# A two-helix minibinder against ScpB

The starting design is a 66-residue minibinder, two helices joined by a loop, lying against ScpB, a subunit of the SMC-Scp complex from Atribacterota. Its second helix follows a largely hydrophobic stretch of the target, while the first helix and the loop make a mix of nonpolar and charged contacts. All structures here are computed rather than measured, as is every verdict on whether an edit strengthens binding, weakens it or leaves it alone.

Target sequence: MLQNLLEGLLFSSPHPVSLGEMERVTGRNEEEILHALQELKQSYEAREGALAIRRVGKKWQMIVRPQYGALLRERLRRSFSRTLSRSALETLAIVSLYQPVTKVDIDLRRGVDSTQALRTLLRTGLVTVCGRSSAPGRPFLYRVTEKFFQTFGLEGEEELEKLKRLLGEKGYGTAQQIPGPGRSGLAEKM

Starting binder: MMTKEEKKKKAKEAWKFVEENAPDLQAYKEAIETGDSGYSDEELEKLRAKILKVLLALIEHAILSQ

Computed backbone of the complex, before any changes:
Amino acid sequence: MLQNLLEGLLFSSPHPVSLGEMERVTGRNEEEILHALQELKQSYEAREGALAIRRVGKKWQMIVRPQYGALLRERLRRSFSRTLSRSALETLAIVSLYQPVTKVDIDLRRGVDSTQALRTLLRTGLVTVCGRSSAPGRPFLYRVTEKFFQTFGLEGEEELEKLKRLLGEKGYGTAQQIPGPGRSGLAEKM
Amino acid sequence: MMTKEEKKKKAKEAWKFVEENAPDLQAYKEAIETGDSGYSDEELEKLRAKILKVLLALIEHAILSQ
Repeated sequence: MLQNLLEGLLFSSPHPVSLGEMERVTGRNEEEILHALQELKQSYEAREGALAIRRVGKKWQMIVRPQYGALLRERLRRSFSRTLSRSALETLAIVSLYQPVTKVDIDLRRGVDSTQALRTLLRTGLVTVCGRSSAPGRPFLYRVTEKFFQTFGLEGEEELEKLKRLLGEKGYGTAQQIPGPGRSGLAEKM
Repeated sequence: MMTKEEKKKKAKEAWKFVEENAPDLQAYKEAIETGDSGYSDEELEKLRAKILKVLLALIEHAILSQ
């Protein structure tokens, strides 16, 4: 029954699913879930059907098998940006560093107007509004999204903050830190 | 502690890494968004590791260019 619940969860989710979410949904521990996921993955491989179970970092997703995926992508072709522009990538980096952040602060750090870059990031779903500043005018505050984490292969906010901490240790002046997983000492014990 | 010349050099190197690996970022993004991939699990994980380095380079460039 665990396998069927995980299968349904993976099918229903528009994004790769973390083990933590699977634990919350099923009430089972990580070891039981990993075992069930491996069995589920194997059963899909043996079926030789259109679908497969894939691991992406520490997350899992249901996908179309590669042999069908290229065909379906070609026939269902959507307009994709080949790459984000330099302006969009620079703006995205600033948001990831300093979120929650206003457009004014983005512009100050970039030295140029970020209106179009920010529109692109909003339209593509890599950035979203997460509130309003208390500053005069109550400008919007921006943050990166789950799609940002997926695009860059991150598990989520915790991993992003670890990367920022690594850059801070190089002495580049960013001091934005979040304690790593297991700040209580249990998960980092080895 | 870095001079302005050292910051410019490292920023250019970081951006060069981002540019050189933009096709891999696009490939990874497509693999995740469409569920359509010609990659094995191992190949996808290696690509993910490279994309994490691209993100680090992008952030490094942003810091050094301020």

On helix 2, binder I51, L52, L55, L56, L58 and I59 cover a surface that includes target L89, A93, L97, F152, L154 and L167. From helix 1, W15 rests on target R86 and L89, and L25 on target F152. In the loop, D36 forms a salt bridge with target R73.

## The C-terminal end of helix 2

The first mutant, E60→I, is expected to be a much stronger binder than the start. The glutamate lies against target L167 and Y172 and hydrogen-bonds to the tyrosine. Isoleucine keeps both neighbours without that bond, while binder I63 loses touch with target L167. The site probably rewards nonpolar contact more than a hydrogen bond from a partly buried charge. This becomes the running best.

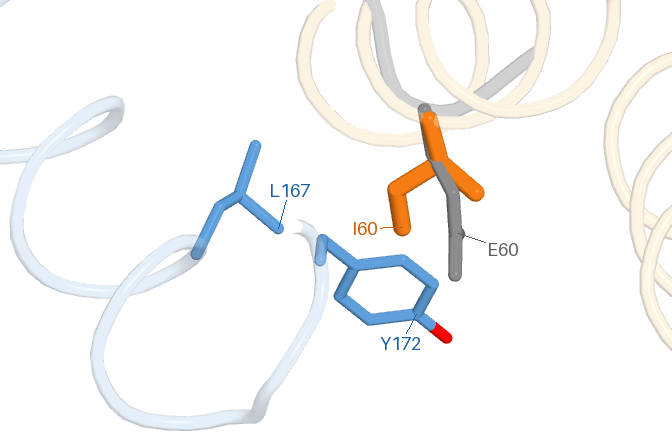
E60→I beside target L167 and Y172, with the old side chain in gray, the new one in orange and target residues in blue. Only one of the repeated predictions is pictured each time, with dashes for its possible hydrogen bonds; the text counts only contacts that most of the models share.

Adding I59→L + A62→V gives stronger predicted binding, and both edits are carried forward. L59 retains target L97 and L167 and also reaches A93. Where A62 only grazes the surface, valine settles against target E90, A93 and I94, and neighbouring binder H61 gains a hydrogen bond to target E90. A closer fit to this target helix is the likely reason, though neither edit can be credited alone.

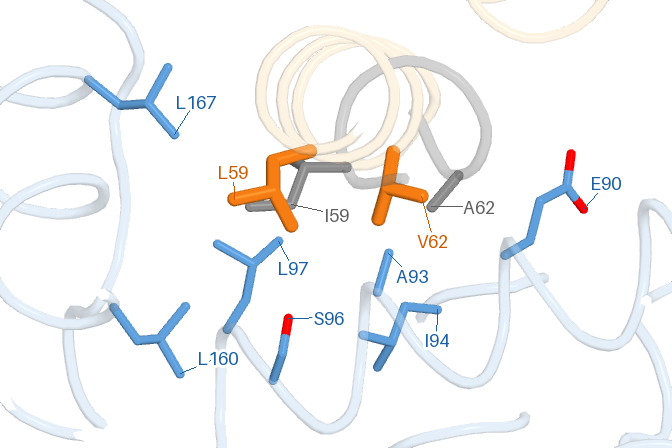
I59→L + A62→V among target E90, A93, I94, L97 and L167.

## The loop and its surroundings

D36→P + V62→I ranks far below the running best. Proline gives up the loop's contact with target G69 and its salt bridge to R73, while I62 holds none of the valine's contacts. The binder shifts, and helix 1 loses some of its packing. A stiffened loop or crowding at position 62 could each be responsible.

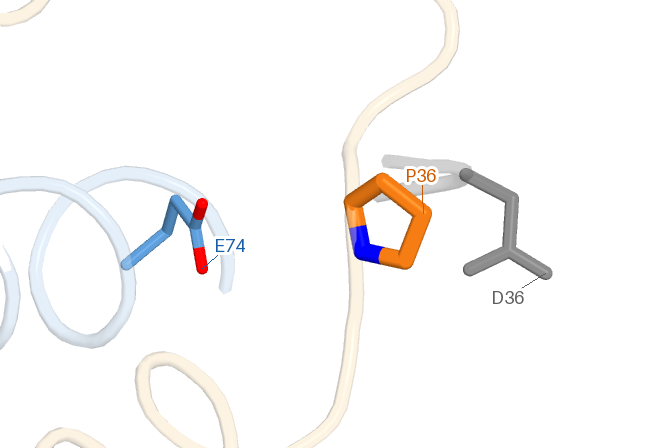
D36→P, shown with target E74.

Predicted binding is also much weaker for Y39→D + L44→Q. Loop position 39 is marginal to the interface with either side chain, but L44, early in helix 2, lies against target R54, which glutamine merely brushes. The binder moves again, and its I32 comes away from target P16, V56 and Q61. The leucine may help seat this region, although the edits are not separated.

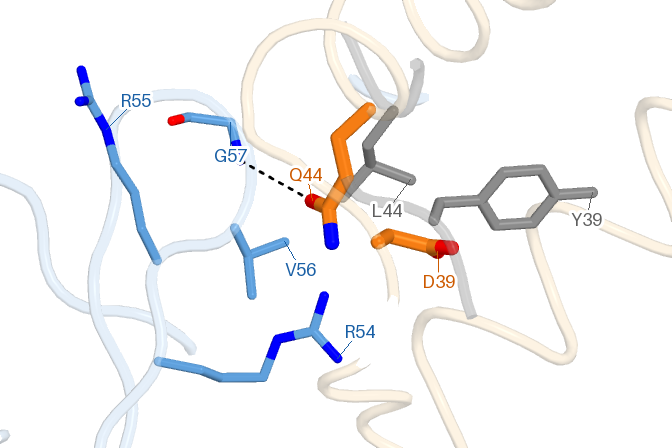
Y39→D + L44→Q near target R54, R55, V56 and G57.

## Helix 1 and the middle of helix 2

W15→Q + I32→S, both on helix 1, ranks far lower. In the running best, W15 covers target R86 and L89, while I32 sits on target P16 and V56 and hydrogen-bonds through its backbone to Q61. The mutant cannot be placed reliably, so its contacts are unknown. Making both side chains smaller and polar plausibly removes too much packing surface.

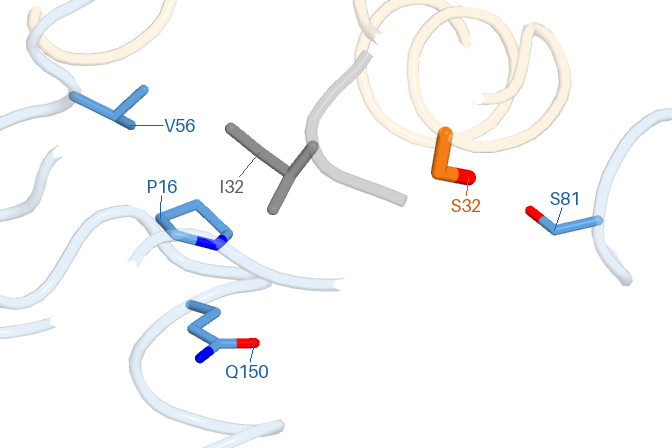
I32→S overlaid on the earlier pose, with target P16, V56, S81 and Q150.

R48→H alone is expected to make a much weaker binder. From helix 2, the arginine lies along target G57 and G153, hydrogen-bonds to the G153 backbone and pairs with E159. With histidine, no dependable binding mode emerges. Being shorter and mostly uncharged, it presumably cannot supply the same reach and polar interactions.

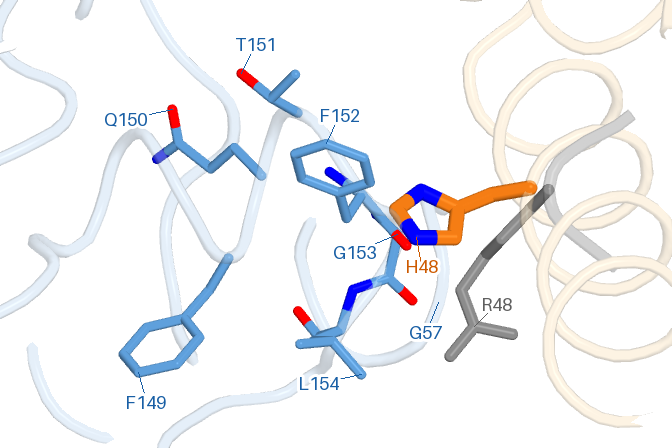
R48→H overlaid on the earlier pose, with target G57 and the segment from F149 to L154.

With L25→Y, the design again ranks far lower. L25 meets target F152, the ring that binder I51 and L55 also touch, so both helices converge here. The mutant's position on the target is uncertain, but a reasonable guess is that this junction cannot accommodate a bulky ring with a hydroxyl.

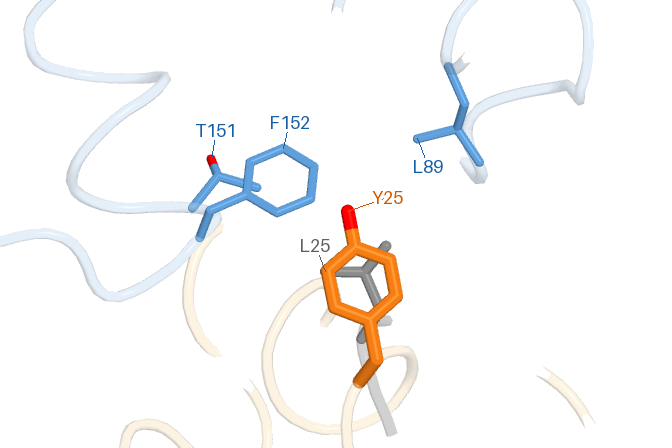
L25→Y overlaid on the earlier pose, beside target L89, T151 and F152.

I32→V + L52→K ranks higher and becomes the running best. Valine keeps the backbone hydrogen bond to target Q61 but rests against Q150 instead of P16 and V56. K52 preserves the leucine's contact with target L154, adds G153 and forms a salt bridge with E159. Binder R48 gives up target E159 and in this design pairs with E155. Lysine seems suited to this border, offering a nonpolar stem and a charged tip, though the gain belongs to the two edits together.

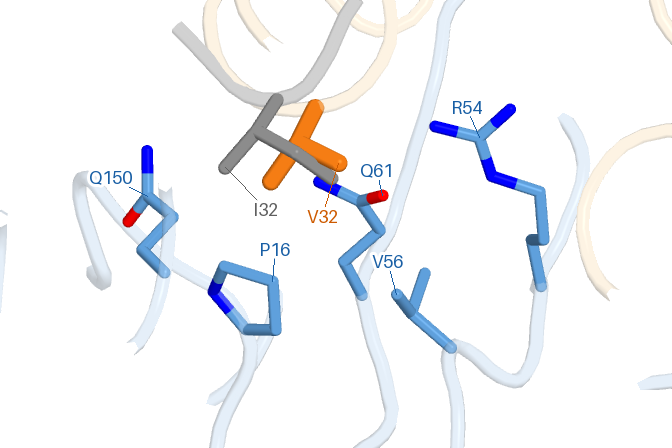
I32→V among target P16, R54, V56, Q61 and Q150.

Following this with K52→Y weakens predicted binding. Tyrosine touches target L154 and L163, and binder L55, L56 and L59 also gain contact with L163. However, the salt bridge to target E159 disappears, as does the one between binder R48 and target E155. The added hydrophobic packing apparently does not repay the lost charge pairing, and K52 stays.

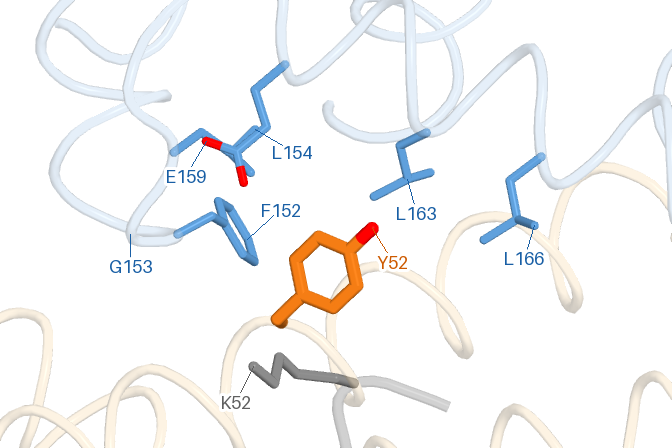
K52→Y with target G153, L154, E159 and L163.

## The loop and the flanking helices

D36→G + L55→I is expected to be a weaker binder than the running best. Glycine loses target G69, A70 and R73, salt bridge included, while I55 keeps target F148 and F152 but lets go of L154. As the binder shifts, its loop finds new contacts at target I63 and V64, but binder D41 and L44 lose their partners. Either edit could account for the decline.

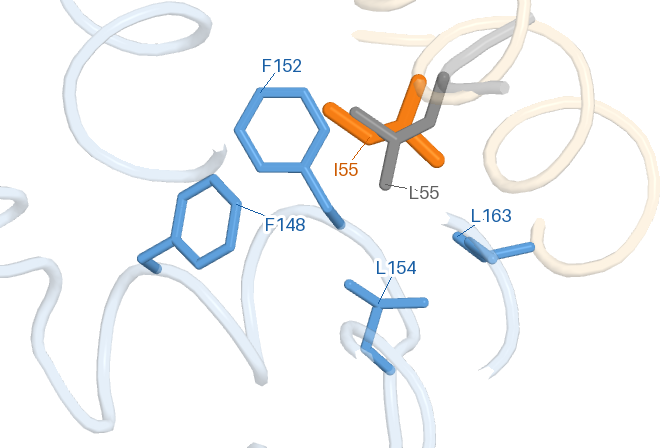
L55→I against target F148, F152, L154 and L163.

K8→E + S37→T leaves predicted binding essentially unchanged and is not kept. Position 8, on helix 1, makes no lasting contact with the target with either charge. In the loop, serine and threonine both only skim the surface around target R54. Such peripheral positions probably have little to gain or lose from these edits.

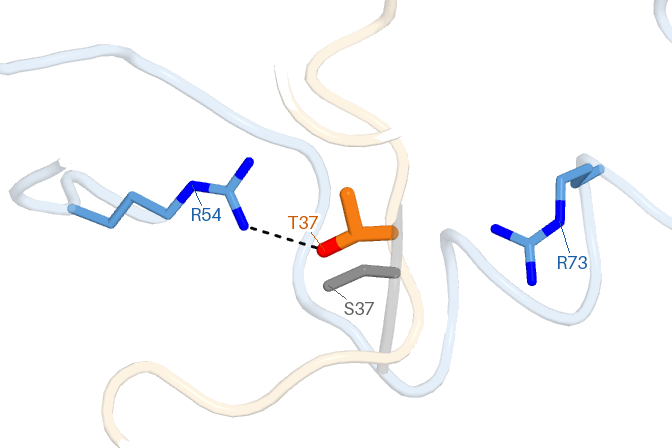
S37→T near target R54 and R73.

V32→I + E33→D, late in helix 1, ranks about level with the running best, which stays as it is. Isoleucine returns to target P16 and V56, keeping the backbone bond to Q61. The shorter D33 loses the hydrogen bond to target S81 and only grazes K147. Unless the edits offset each other, position 32 accepts either branched residue, which would point to K52 as the source of the earlier gain.

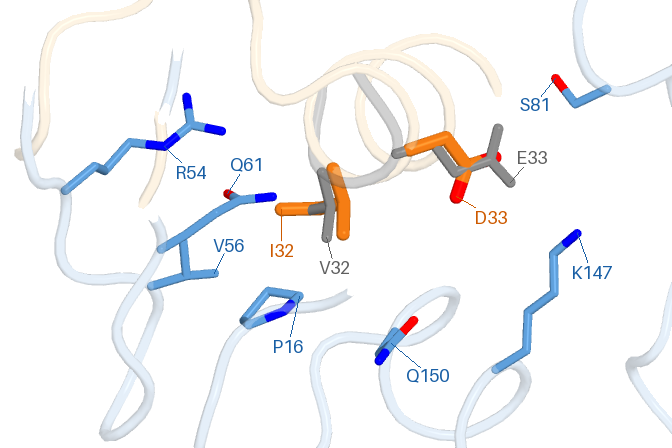
V32→I + E33→D with target P16, V56, Q61, S81 and K147.

## The hydrophobic face and its rim

Predicted binding is far weaker with L55→E. The leucine, midway along helix 2, nestles among target F148, F152 and L154, and the mutant yields no trustworthy placement. The likely cause is the cost of burying a carboxylate among nonpolar side chains.

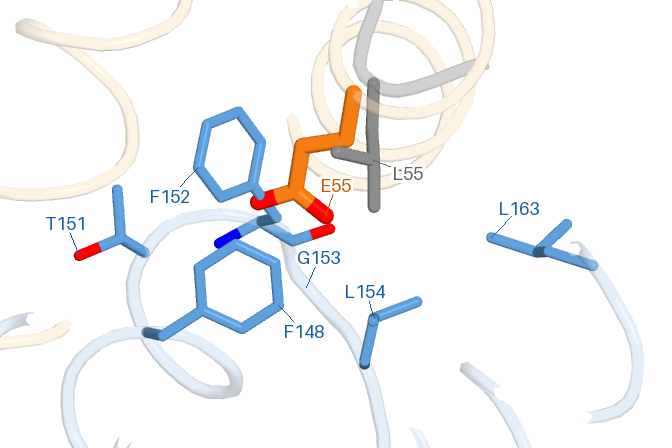
L55→E overlaid on the earlier pose, with target F148, F152, L154 and L163.

One helical turn along, L59→E ranks lower, though less drastically. Glutamate stays against target L97 and L167, loses A93 and gains a hydrogen bond to S96. That polar partner may explain why an acid is tolerated better here than at 55, but leucine is still preferred and is retained.

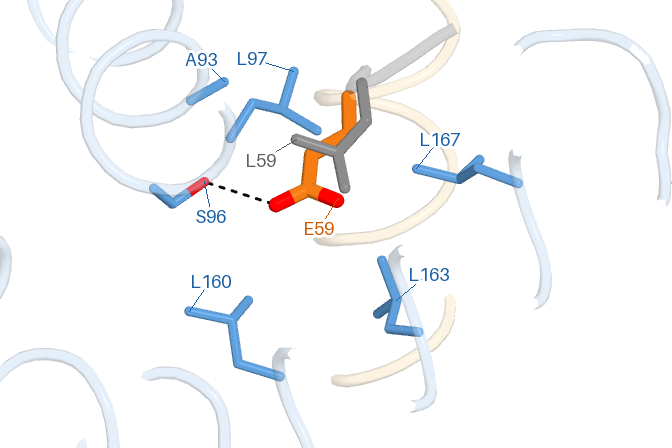
L59→E among target A93, S96, L97 and L167.

L25→V + E45→W is expected to bind more weakly. Valine contacts target F80 instead of F152. On helix 2, tryptophan forfeits the hydrogen bond from E45 to the backbone of target G57 and finds no stable partner. The binder shifts, drawing its D36 off target G69 and A70. The result fits a need for leucine's particular shape at 25, but W45 may share the blame.

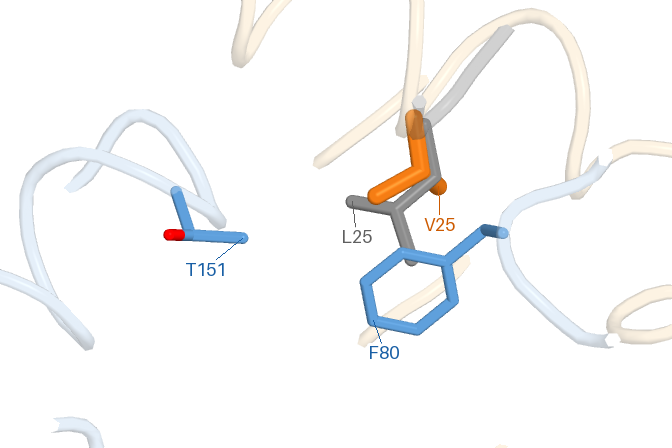
L25→V with target F80 and T151.

K10→V + R48→S ranks far below the running best. Position 10, on helix 1, only brushes target Y172 before and after. Serine keeps none of the arginine's contacts with target G57, G153 and E155, and as the binder moves, its D41 loses the salt bridge to target K41. Since R48→H alone is also very damaging, the missing arginine is the likelier cause.

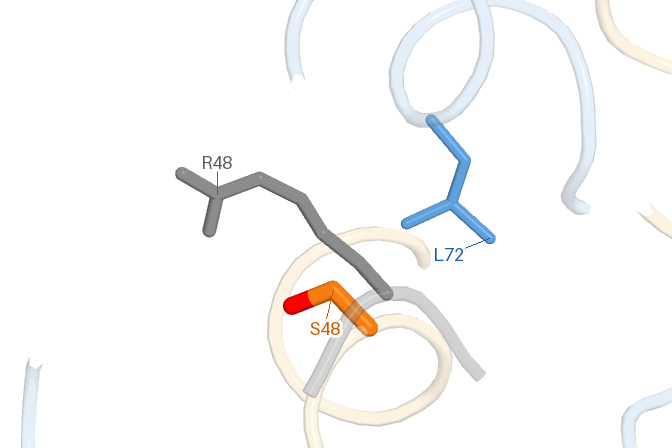
R48→S, shown with target L72.

## The interface as a whole

The overall best design carries I32→V + L52→K + I59→L + E60→I + A62→V. Its interface is modelled with confidence, and it is expected to be a much stronger binder than the start.

Final binder: MMTKEEKKKKAKEAWKFVEENAPDLQAYKEAVETGDSGYSDEELEKLRAKIKKVLLALLIHVILSQ

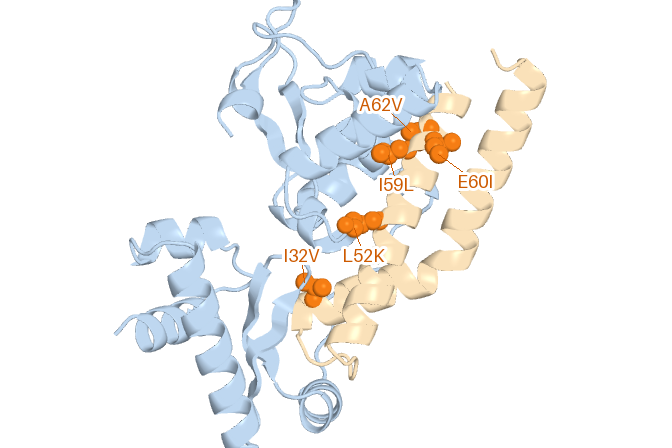
The final complex, with the target in pale blue, the binder in pale orange and side chains that differ from the start as orange spheres.

The predictions favor a closely fitted aliphatic face on binder helix 2: L55 among target F148, F152 and L154, L59 and V62 around target A93, and I60 against target L167 and Y172. Isoleucine at 60 is the clearest gain from a single edit. At the rim of that face they favor long, basic side chains, with R48 reaching the backbone of target G153 and the carboxylate of E155, and K52 pairing with target E159.

On helix 1, they favor leucine at 25 against target F152. Evidence from paired edits also supports keeping binder W15, valine or isoleucine at 32, D36 in the loop and L44 just beyond it. The changes to avoid are acids at binder positions 55, 59 or 60, tyrosine at 25 or 52, and shorter replacements for R48.